Designing an antibody against a bacterial acetyltransferase

The target is a bacterial acetyltransferase: MSQPLVNPGTVQIEDEVWLGEGVCVMPNVTIGKHSVIGSNAVVTKNIPPYSVAVGIPAKVIRQYNHETKGWERV

The starting antibody Fv, numbered sequentially along each chain, is: VH: EVQLVESGGDLVKPGGSLKLSCAASGFTISNGVLSWVRQTPDKRLEWVATIITIKDRIYYPDSVKGRFTISRDNAKNTLYLQMSSLKSEDSAMYYCARAPDGNPNVLAYWGQGTLVTVSA VL: DIVMTQSPSSLTVTAGEKVTMSCTSSQSLYVERLLLDYLTWYQQKPGQPPKVLIYWADERDSGVPDRFTGSGSGTDFTLTISSVQAEDLAVYYCQNSNISPKTFGGGTKLELK

A model of the two together, with the target as the first chain:
Amino acid sequence: MSQPLVNPGTVQIEDEVWLGEGVCVMPNVTIGKHSVIGSNAVVTKNIPPYSVAVGIPAKVIRQYNHETKGWERV
Amino acid sequence: EVQLVESGGDLVKPGGSLKLSCAASGFTISNGVLSWVRQTPDKRLEWVATIITIKDRIYYPDSVKGRFTISRDNAKNTLYLQMSSLKSEDSAMYYCARAPDGNPNVLAYWGQGTLVTVSA
Amino acid sequence: DIVMTQSPSSLTVTAGEKVTMSCTSSQSLYVERLLLDYLTWYQQKPGQPPKVLIYWADERDSGVPDRFTGSGSGTDFTLTISSVQAEDLAVYYCQNSNISPKTFGGGTKLELK
């Protein structure tokens, strides 16, 4: 008798995402479009679009401000 | 509170071997970025080894590659540095250090160091 | 290997003075995709291990007083202490904190008259 499938995690990487070497993305994580993930990062939570995230665990450190057309520190 | 306590420094002859220990508390080393950094008698700081424990990724500079091995024992929450083929230029205070969460390129937590002297 | 060069090797100043010291890297430490310079400043007081002051060239670590300012980008970096206090007597090290090997500069020793 097979066990029922527990809802397996999904990973969604949206358009124009750049992933550095060795990035690990946990199940049930979405990386939003136009985001950049630093090398060796471990992404444990969703990353918004137009963001730069680095570290273990990954943290967003920059976000693009569409009104000023510039990257801001988070 | 994160604490790191190094031990095992000693006086050894050239060509000898030594194993350093770093007992960690306040965090689980299985989820860390841990390094050895040494300070030579002239006060220069030299990076020696790094392990990203969740990935088992290990990095060494060429100066120690092939002679030094970083390792860990998760059950003892302890990091190690096995040193072999020791040279006089390996004489230094050896520090164990940990990166903070979210910034693996920064050594935010340091032990007190353990002294290694390589002398004929 | 990336060479990190610090100048001056030592400084003697009067308490309250502004101090500036430099760190240069033989290769750029700027990572354009991440918008980061991977340059870290450490302070080491006598008998103590190093303590991080500034990371990513200009970001103060938690608890570091406002008188410490990091600046620069690419290959040229500066640490400034706007008004030196007695407790600032230390050796200051810069580090390439990204490109292997993660080399340190030779240090700048700060002394008070």

All structures and binding outcomes here are computed, not measured.

What happens with heavy Y59->F in CDR-H2, plus heavy G102->H and P104->L in CDR-H3? Predicted binding is reduced. L104 extends proline's contact with target G55 to N40 and I56, but H102 drops glycine's backbone hydrogen bond to target I56. Phenylalanine lacks tyrosine's hydroxyl, and the hydrogen bond from heavy 59 to target N40 disappears, plausibly part of the cost.

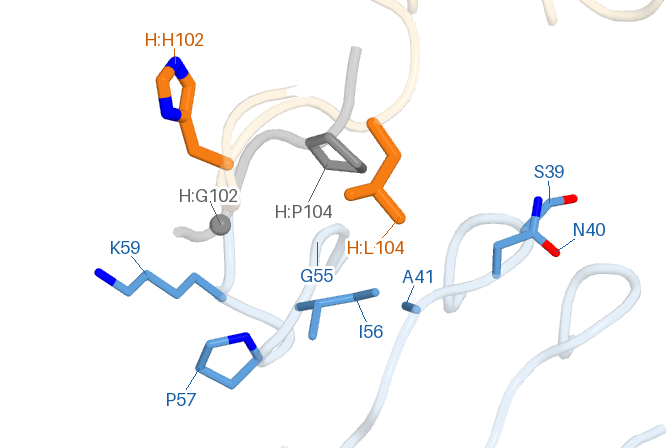
Heavy P104->L and G102->H near target N40, G55 and I56, with old side chains gray, new ones orange and target residues blue. The close-ups each come from a single predicted structure, whose polar contacts are dashed; some don't hold up in repeat predictions, and the text doesn't count them.

How about heavy G102->N with P104->I? Predicted binding is improved, and both swaps carry forward. I104 packs against target N40, G55 and I56, while N102 reaches target K59 and heavy D101 takes over the backbone bond to I56. Fuller packing with heavy Y59 intact probably helps, though neither swap is tested alone.

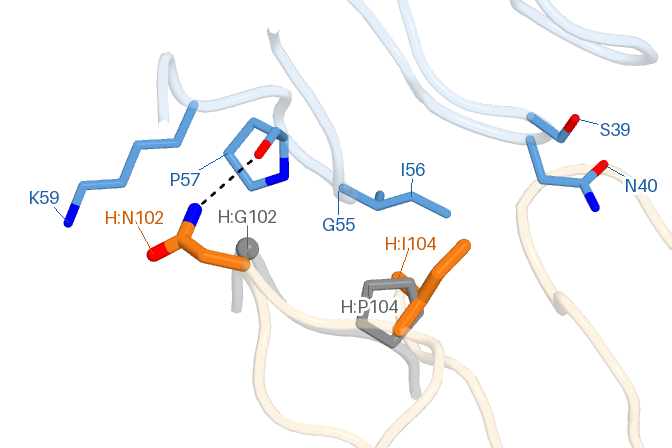
Heavy G102->N and P104->I beside target N40, G55, I56 and K59.

What do light R33->Y and L34->D in CDR-L1 do alongside light D58->E in CDR-L2? Predicted binding is greatly reduced, and the model cannot place the antibody reliably. Previously, R33 lay against target W18, L34 against target V36, G38 and V52, and D58 paired with target R73. Putting a charge on L34's greasy patch is one likely problem.

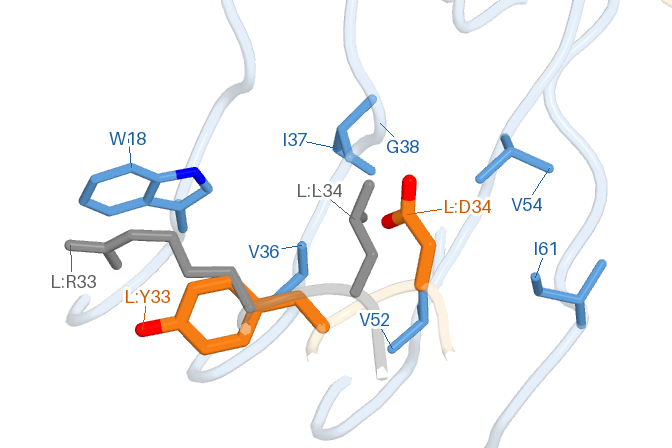
Light L34->D and R33->Y near target W18, V36, G38 and V52.

And light Y38->H in CDR-L1, with light W56->Y and E59->D in CDR-L2? The result is a large reduction in predicted binding. The smaller Y56 keeps target I61 but loses V54, which H38 also stops grazing. D59 retains the salt bridge to target R73 and adds one to R62, suggesting that extra charge pairing cannot replace the lost packing.

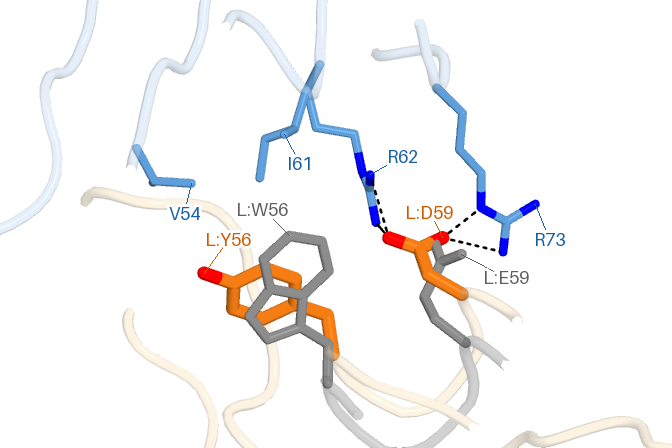
Light W56->Y and E59->D with target V54, I61, R62 and R73.

Where do heavy R57->N in CDR-H2, heavy D101->Y in CDR-H3 and light R33->S lead? Predicted binding is sharply reduced, with no trustworthy bound arrangement. The old residues hydrogen-bonded to target N40, bonded to the backbone of target I56 and packed against target W18, respectively. Which change matters most is unclear.

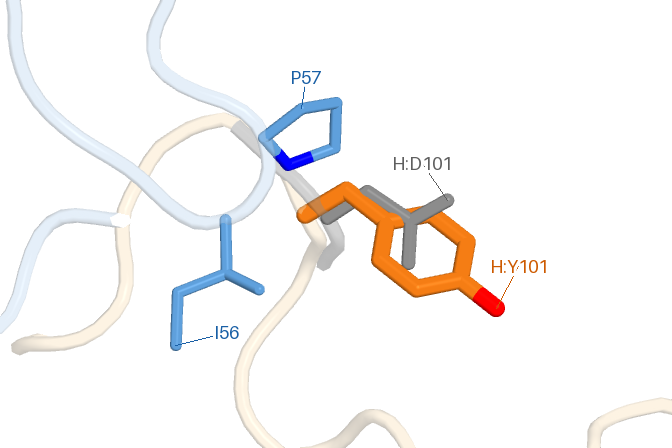
Heavy D101->Y beside target I56 and P57.

What about heavy R57->D with D101->M? Here predicted binding is much reduced. M101 keeps the backbone bond to target I56 and adds packing there, but the short, acidic D57 only brushes target N40, where arginine made a hydrogen bond. That loss may contribute, as may heavy N102 slipping off target K59.

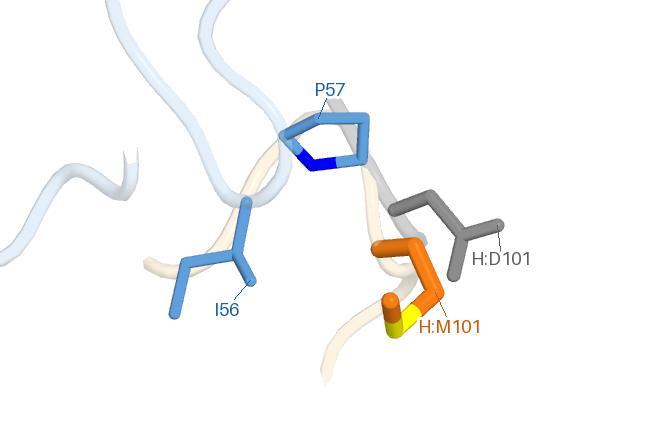
Heavy D101->M next to target I56 and P57.

What comes of heavy K55->L in CDR-H2 with light R33->K? Predicted binding is essentially unchanged, so neither is kept at this point. Leucine trades lysine's hydrogen bonds to the backbone of target G22 and N40 for hydrophobic contact with V42. Heavy R57 picks up the G22 bond, perhaps evening the exchange, and K33 still rests on target W18.

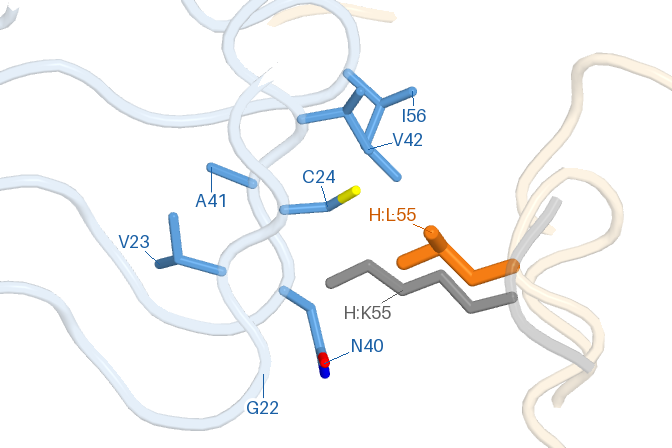
Heavy K55->L among target G22, N40 and V42.

How does the design respond to heavy Y59->D, heavy N102->D and, in CDR-L1, light L36->V? Its predicted binding is reduced. D102 gains a salt bridge to target K59, but D59 loses the hydrogen bond to target N40, and V36 barely reaches target I61, which leucine packed against. The shortened side chains seem to cost more than the new pairing returns.

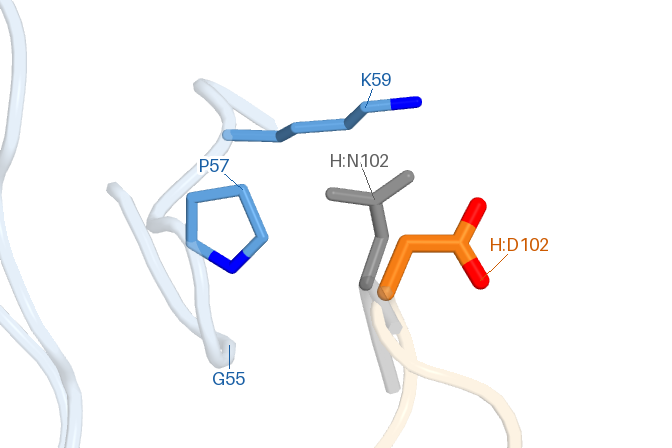
Heavy N102->D near target P57 and K59.

What if CDR-L1 takes light R33->V and L35->F? The pair leaves predicted binding reduced. V33 adds target V36 to the W18 contact, and F35 spreads from target W71 to V52 and R62. Heavy K55 loses its bond to the backbone of target N40, but the contacts offer no clear explanation.

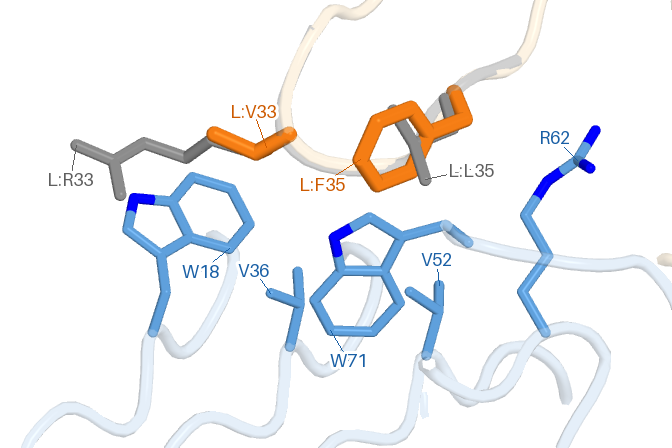
Light L35->F and R33->V with target W18, V36, V52, R62 and W71.

What follows from heavy D101->S, light R33->Q and light D58->Y? Predicted binding is strongly reduced. S101 and Q33 preserve the contacts with target I56 and W18, whereas uncharged Y58 gives up the salt bridge to target R73. Hydrogen bonds from heavy K55 and Y59 to target N40 also go, so the damage may be spread out.

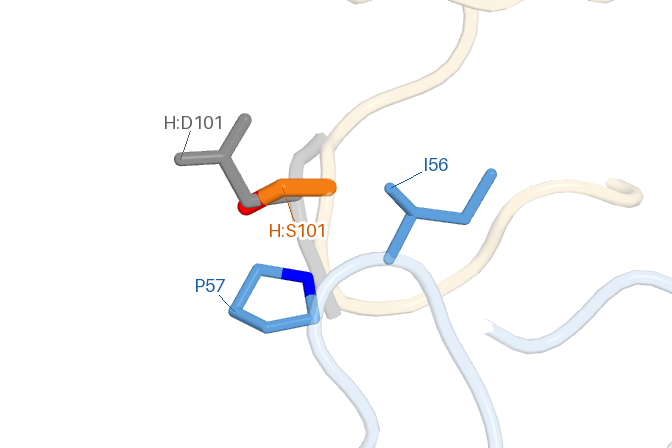
Heavy D101->S alongside target I56 and P57.

And heavy I54->T in CDR-H2 with light D58->T? This trial brings a steep reduction in predicted binding. Heavy 54 only skims target V42 before and after, while neutral T58 cannot form aspartate's salt bridge to target R73. That missing charge is the likeliest cause.

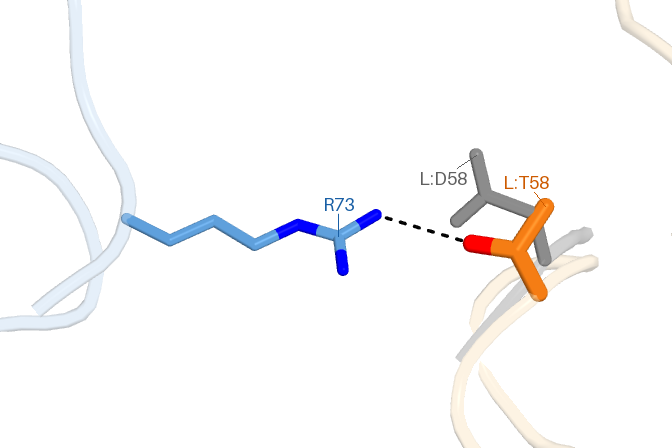
Light D58->T opposite target R73.

How do heavy I104->L, light Y38->S and light D58->N fare? Predicted binding is greatly reduced. L104 covers the same target residues as isoleucine, but S38 no longer grazes target V54, and heavy K55, R57 and Y59 lose hydrogen bonds to target N40. N58 resembles aspartate in shape yet lets go of target R73, again suggesting that the charge matters.

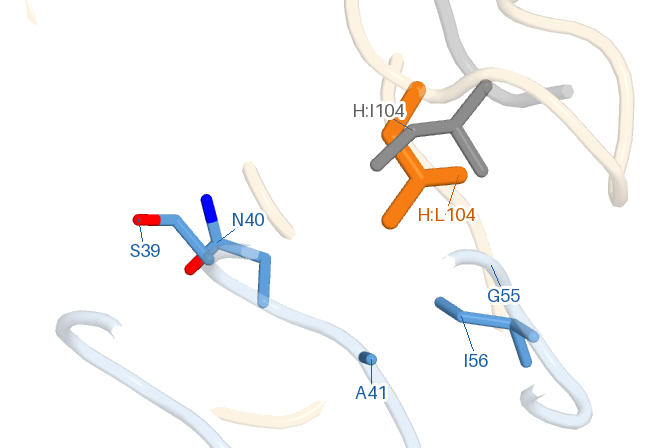
Heavy I104->L against target N40, G55 and I56.

What happens when heavy K55->L and light R33->K are joined by light D61->Y in CDR-L2? Predicted binding is improved, making this the best design so far. L55 packs against target N40 and V42, heavy R57 takes over the bond to target G22, and K33 stays on target W18. Heavy N102 replaces D101 in bonding to the backbone of target I56. The first two swaps made no difference on their own, which points to Y61. It has no stable target contact, however, so any effect is presumably indirect.

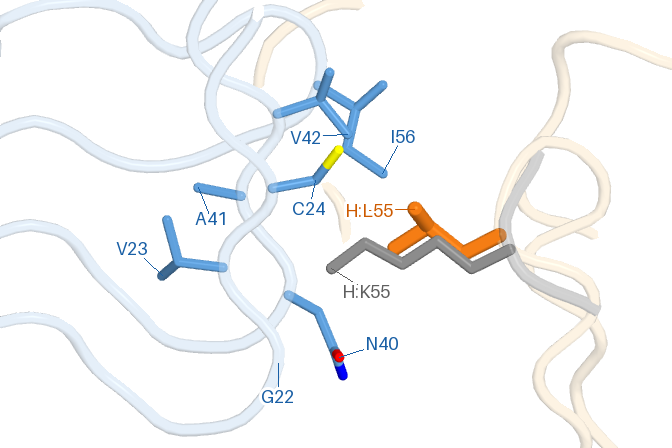
Heavy K55->L beside target G22, N40 and V42.

What about heavy D101->E and V106->I in CDR-H3, with light I99->V in CDR-L3? Predicted binding is about unchanged, and the swaps are dropped. E101 merely brushes target I56 and P57, heavy 106 stays clear of the target, and V99 loses a faint touch on target N40. These conservative changes at the fringe apparently have little to disturb.

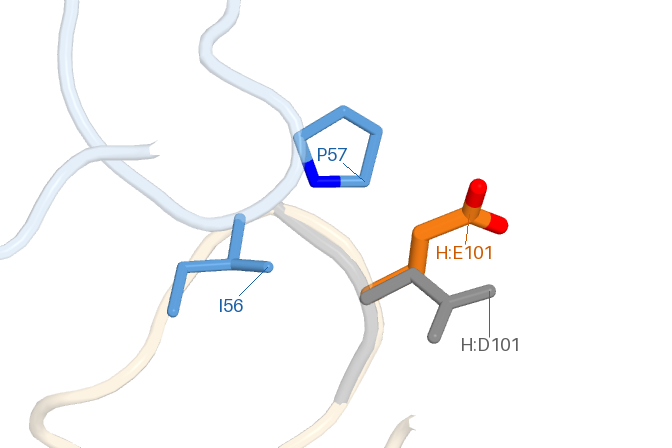
Heavy D101->E near target I56 and P57.

What is the effect of heavy L55->D with light E59->F? Predicted binding is heavily reduced, and the docking becomes uncertain. Aspartate puts a negative charge where leucine met target N40 and V42, while phenylalanine removes an acidic partner of target R73. Either could be responsible.

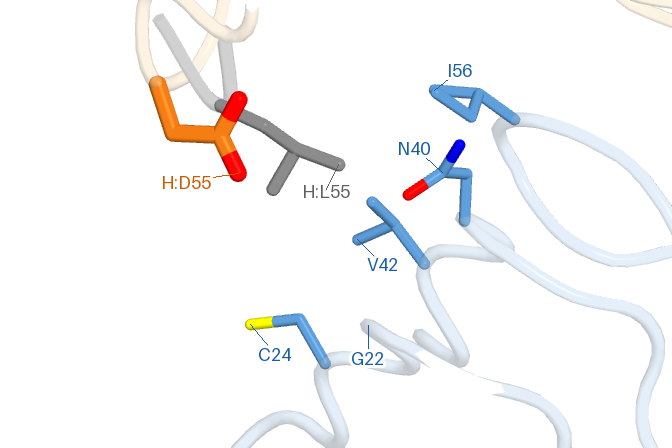
Heavy L55->D, overlaid on the earlier design's pose, near target G22, N40 and V42.

How about heavy N102->S, light L35->G and, in CDR-L3, light N98->D? Together they leave predicted binding reduced. S102 loses the hydrogen bonds to the backbone of target I56 and P57, along with packing on K59. Glycine has no side chain to cover target W71, and light L34 and L36 lose packing too. Light 98 makes no lasting target contact either way, so the other two swaps are likelier causes.

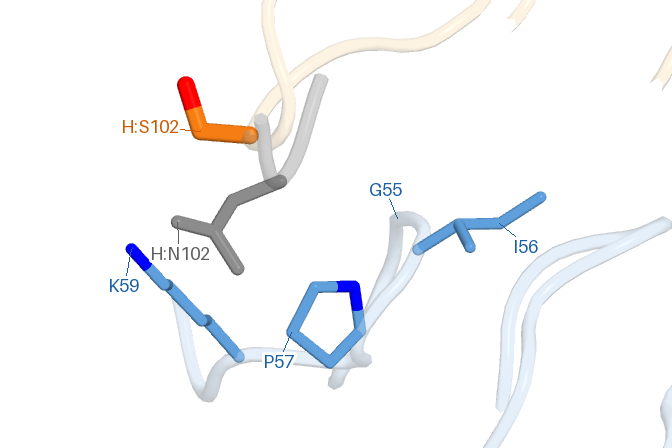
Heavy N102->S by target I56, P57 and K59.

What do heavy R57->H, light L34->V and light I99->E bring? Predicted binding is roughly unchanged, so none is adopted. H57 still hydrogen-bonds to target N40 but loses the bond to G22, and V34 keeps target V52 while leaving G38. E99 turns a faint contact with target N40 into a hydrogen bond, possibly offsetting those losses.

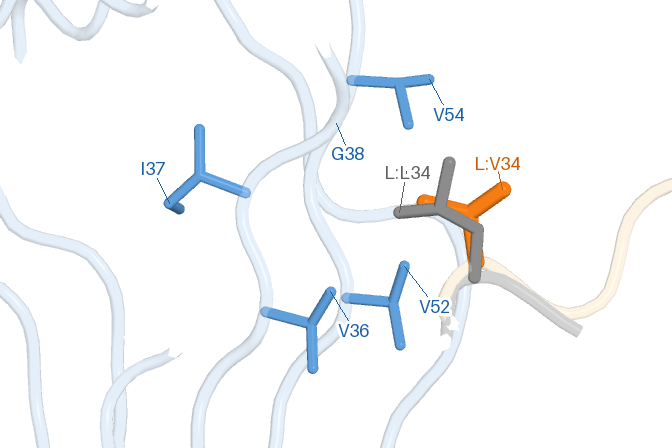
Light L34->V near target G38 and V52.

And heavy L55->Q with N102->M? Predicted binding is reduced. Q55 bonds to the backbone of target G22 in place of heavy R57, but abandons leucine's packing on N40 and V42. M102 still lies against target K59 without asparagine's bonds to I56 and P57, although heavy D101 recovers the I56 bond. Both swaps plausibly contribute.

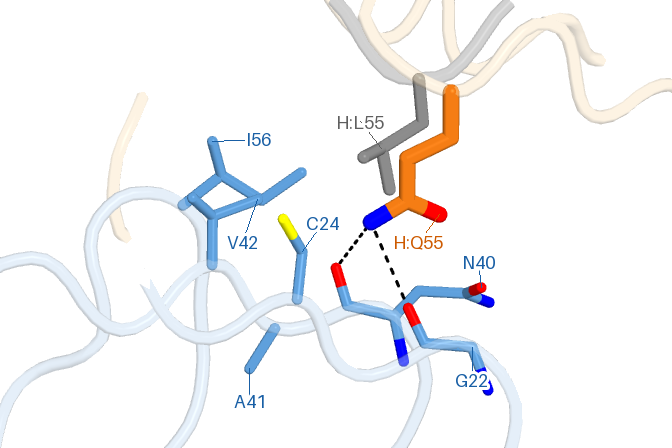
Heavy L55->Q among target G22, N40 and V42.

The best design overall carries heavy K55->L, G102->N and P104->I with light R33->K and D61->Y. Its modelled interface is confident, and its predicted binding is greatly improved over the start.

Its sequence is: VH: EVQLVESGGDLVKPGGSLKLSCAASGFTISNGVLSWVRQTPDKRLEWVATIITILDRIYYPDSVKGRFTISRDNAKNTLYLQMSSLKSEDSAMYYCARAPDNNINVLAYWGQGTLVTVSA VL: DIVMTQSPSSLTVTAGEKVTMSCTSSQSLYVEKLLLDYLTWYQQKPGQPPKVLIYWADERYSGVPDRFTGSGSGTDFTLTISSVQAEDLAVYYCQNSNISPKTFGGGTKLELK

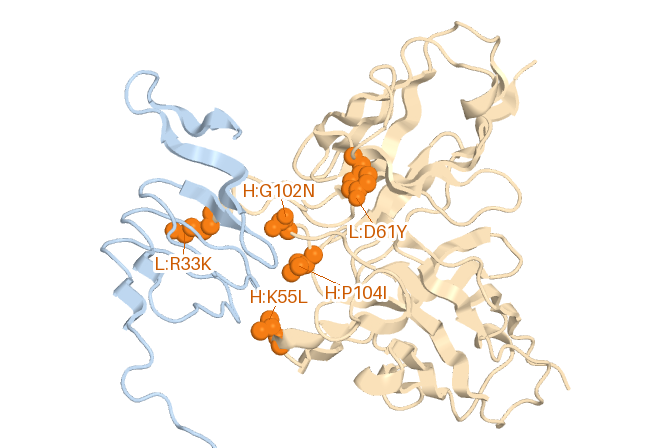
The final complex, with the target pale blue, the antibody pale orange and side chains that differ from the start as orange spheres.

For the heavy chain, the predictions favor surrounding target N40 with packing from I52, L55 and I104 and hydrogen bonds from Y59 and R57, where histidine also appears tolerated. Heavy L55 and I104 extend that hydrophobic cover to target V42 and I56, while heavy N102 suits the backbone of target I56 and P57.

For the light chain, they favor leucines at 34, 35 and 36 against target V52, W71 and I61, a tryptophan at 56 across target V54 and I61, and lysine or arginine at 33 on target W18. Light D58 and E59 supply negative charge for target R73, and light Y61 may help indirectly.

Since the swaps came in groups, the cautions are inferences. The predictions argue against replacing light D58 or heavy Y59, putting aspartate at light 34 or heavy 55 or 57, and trading established packing for an extra salt bridge.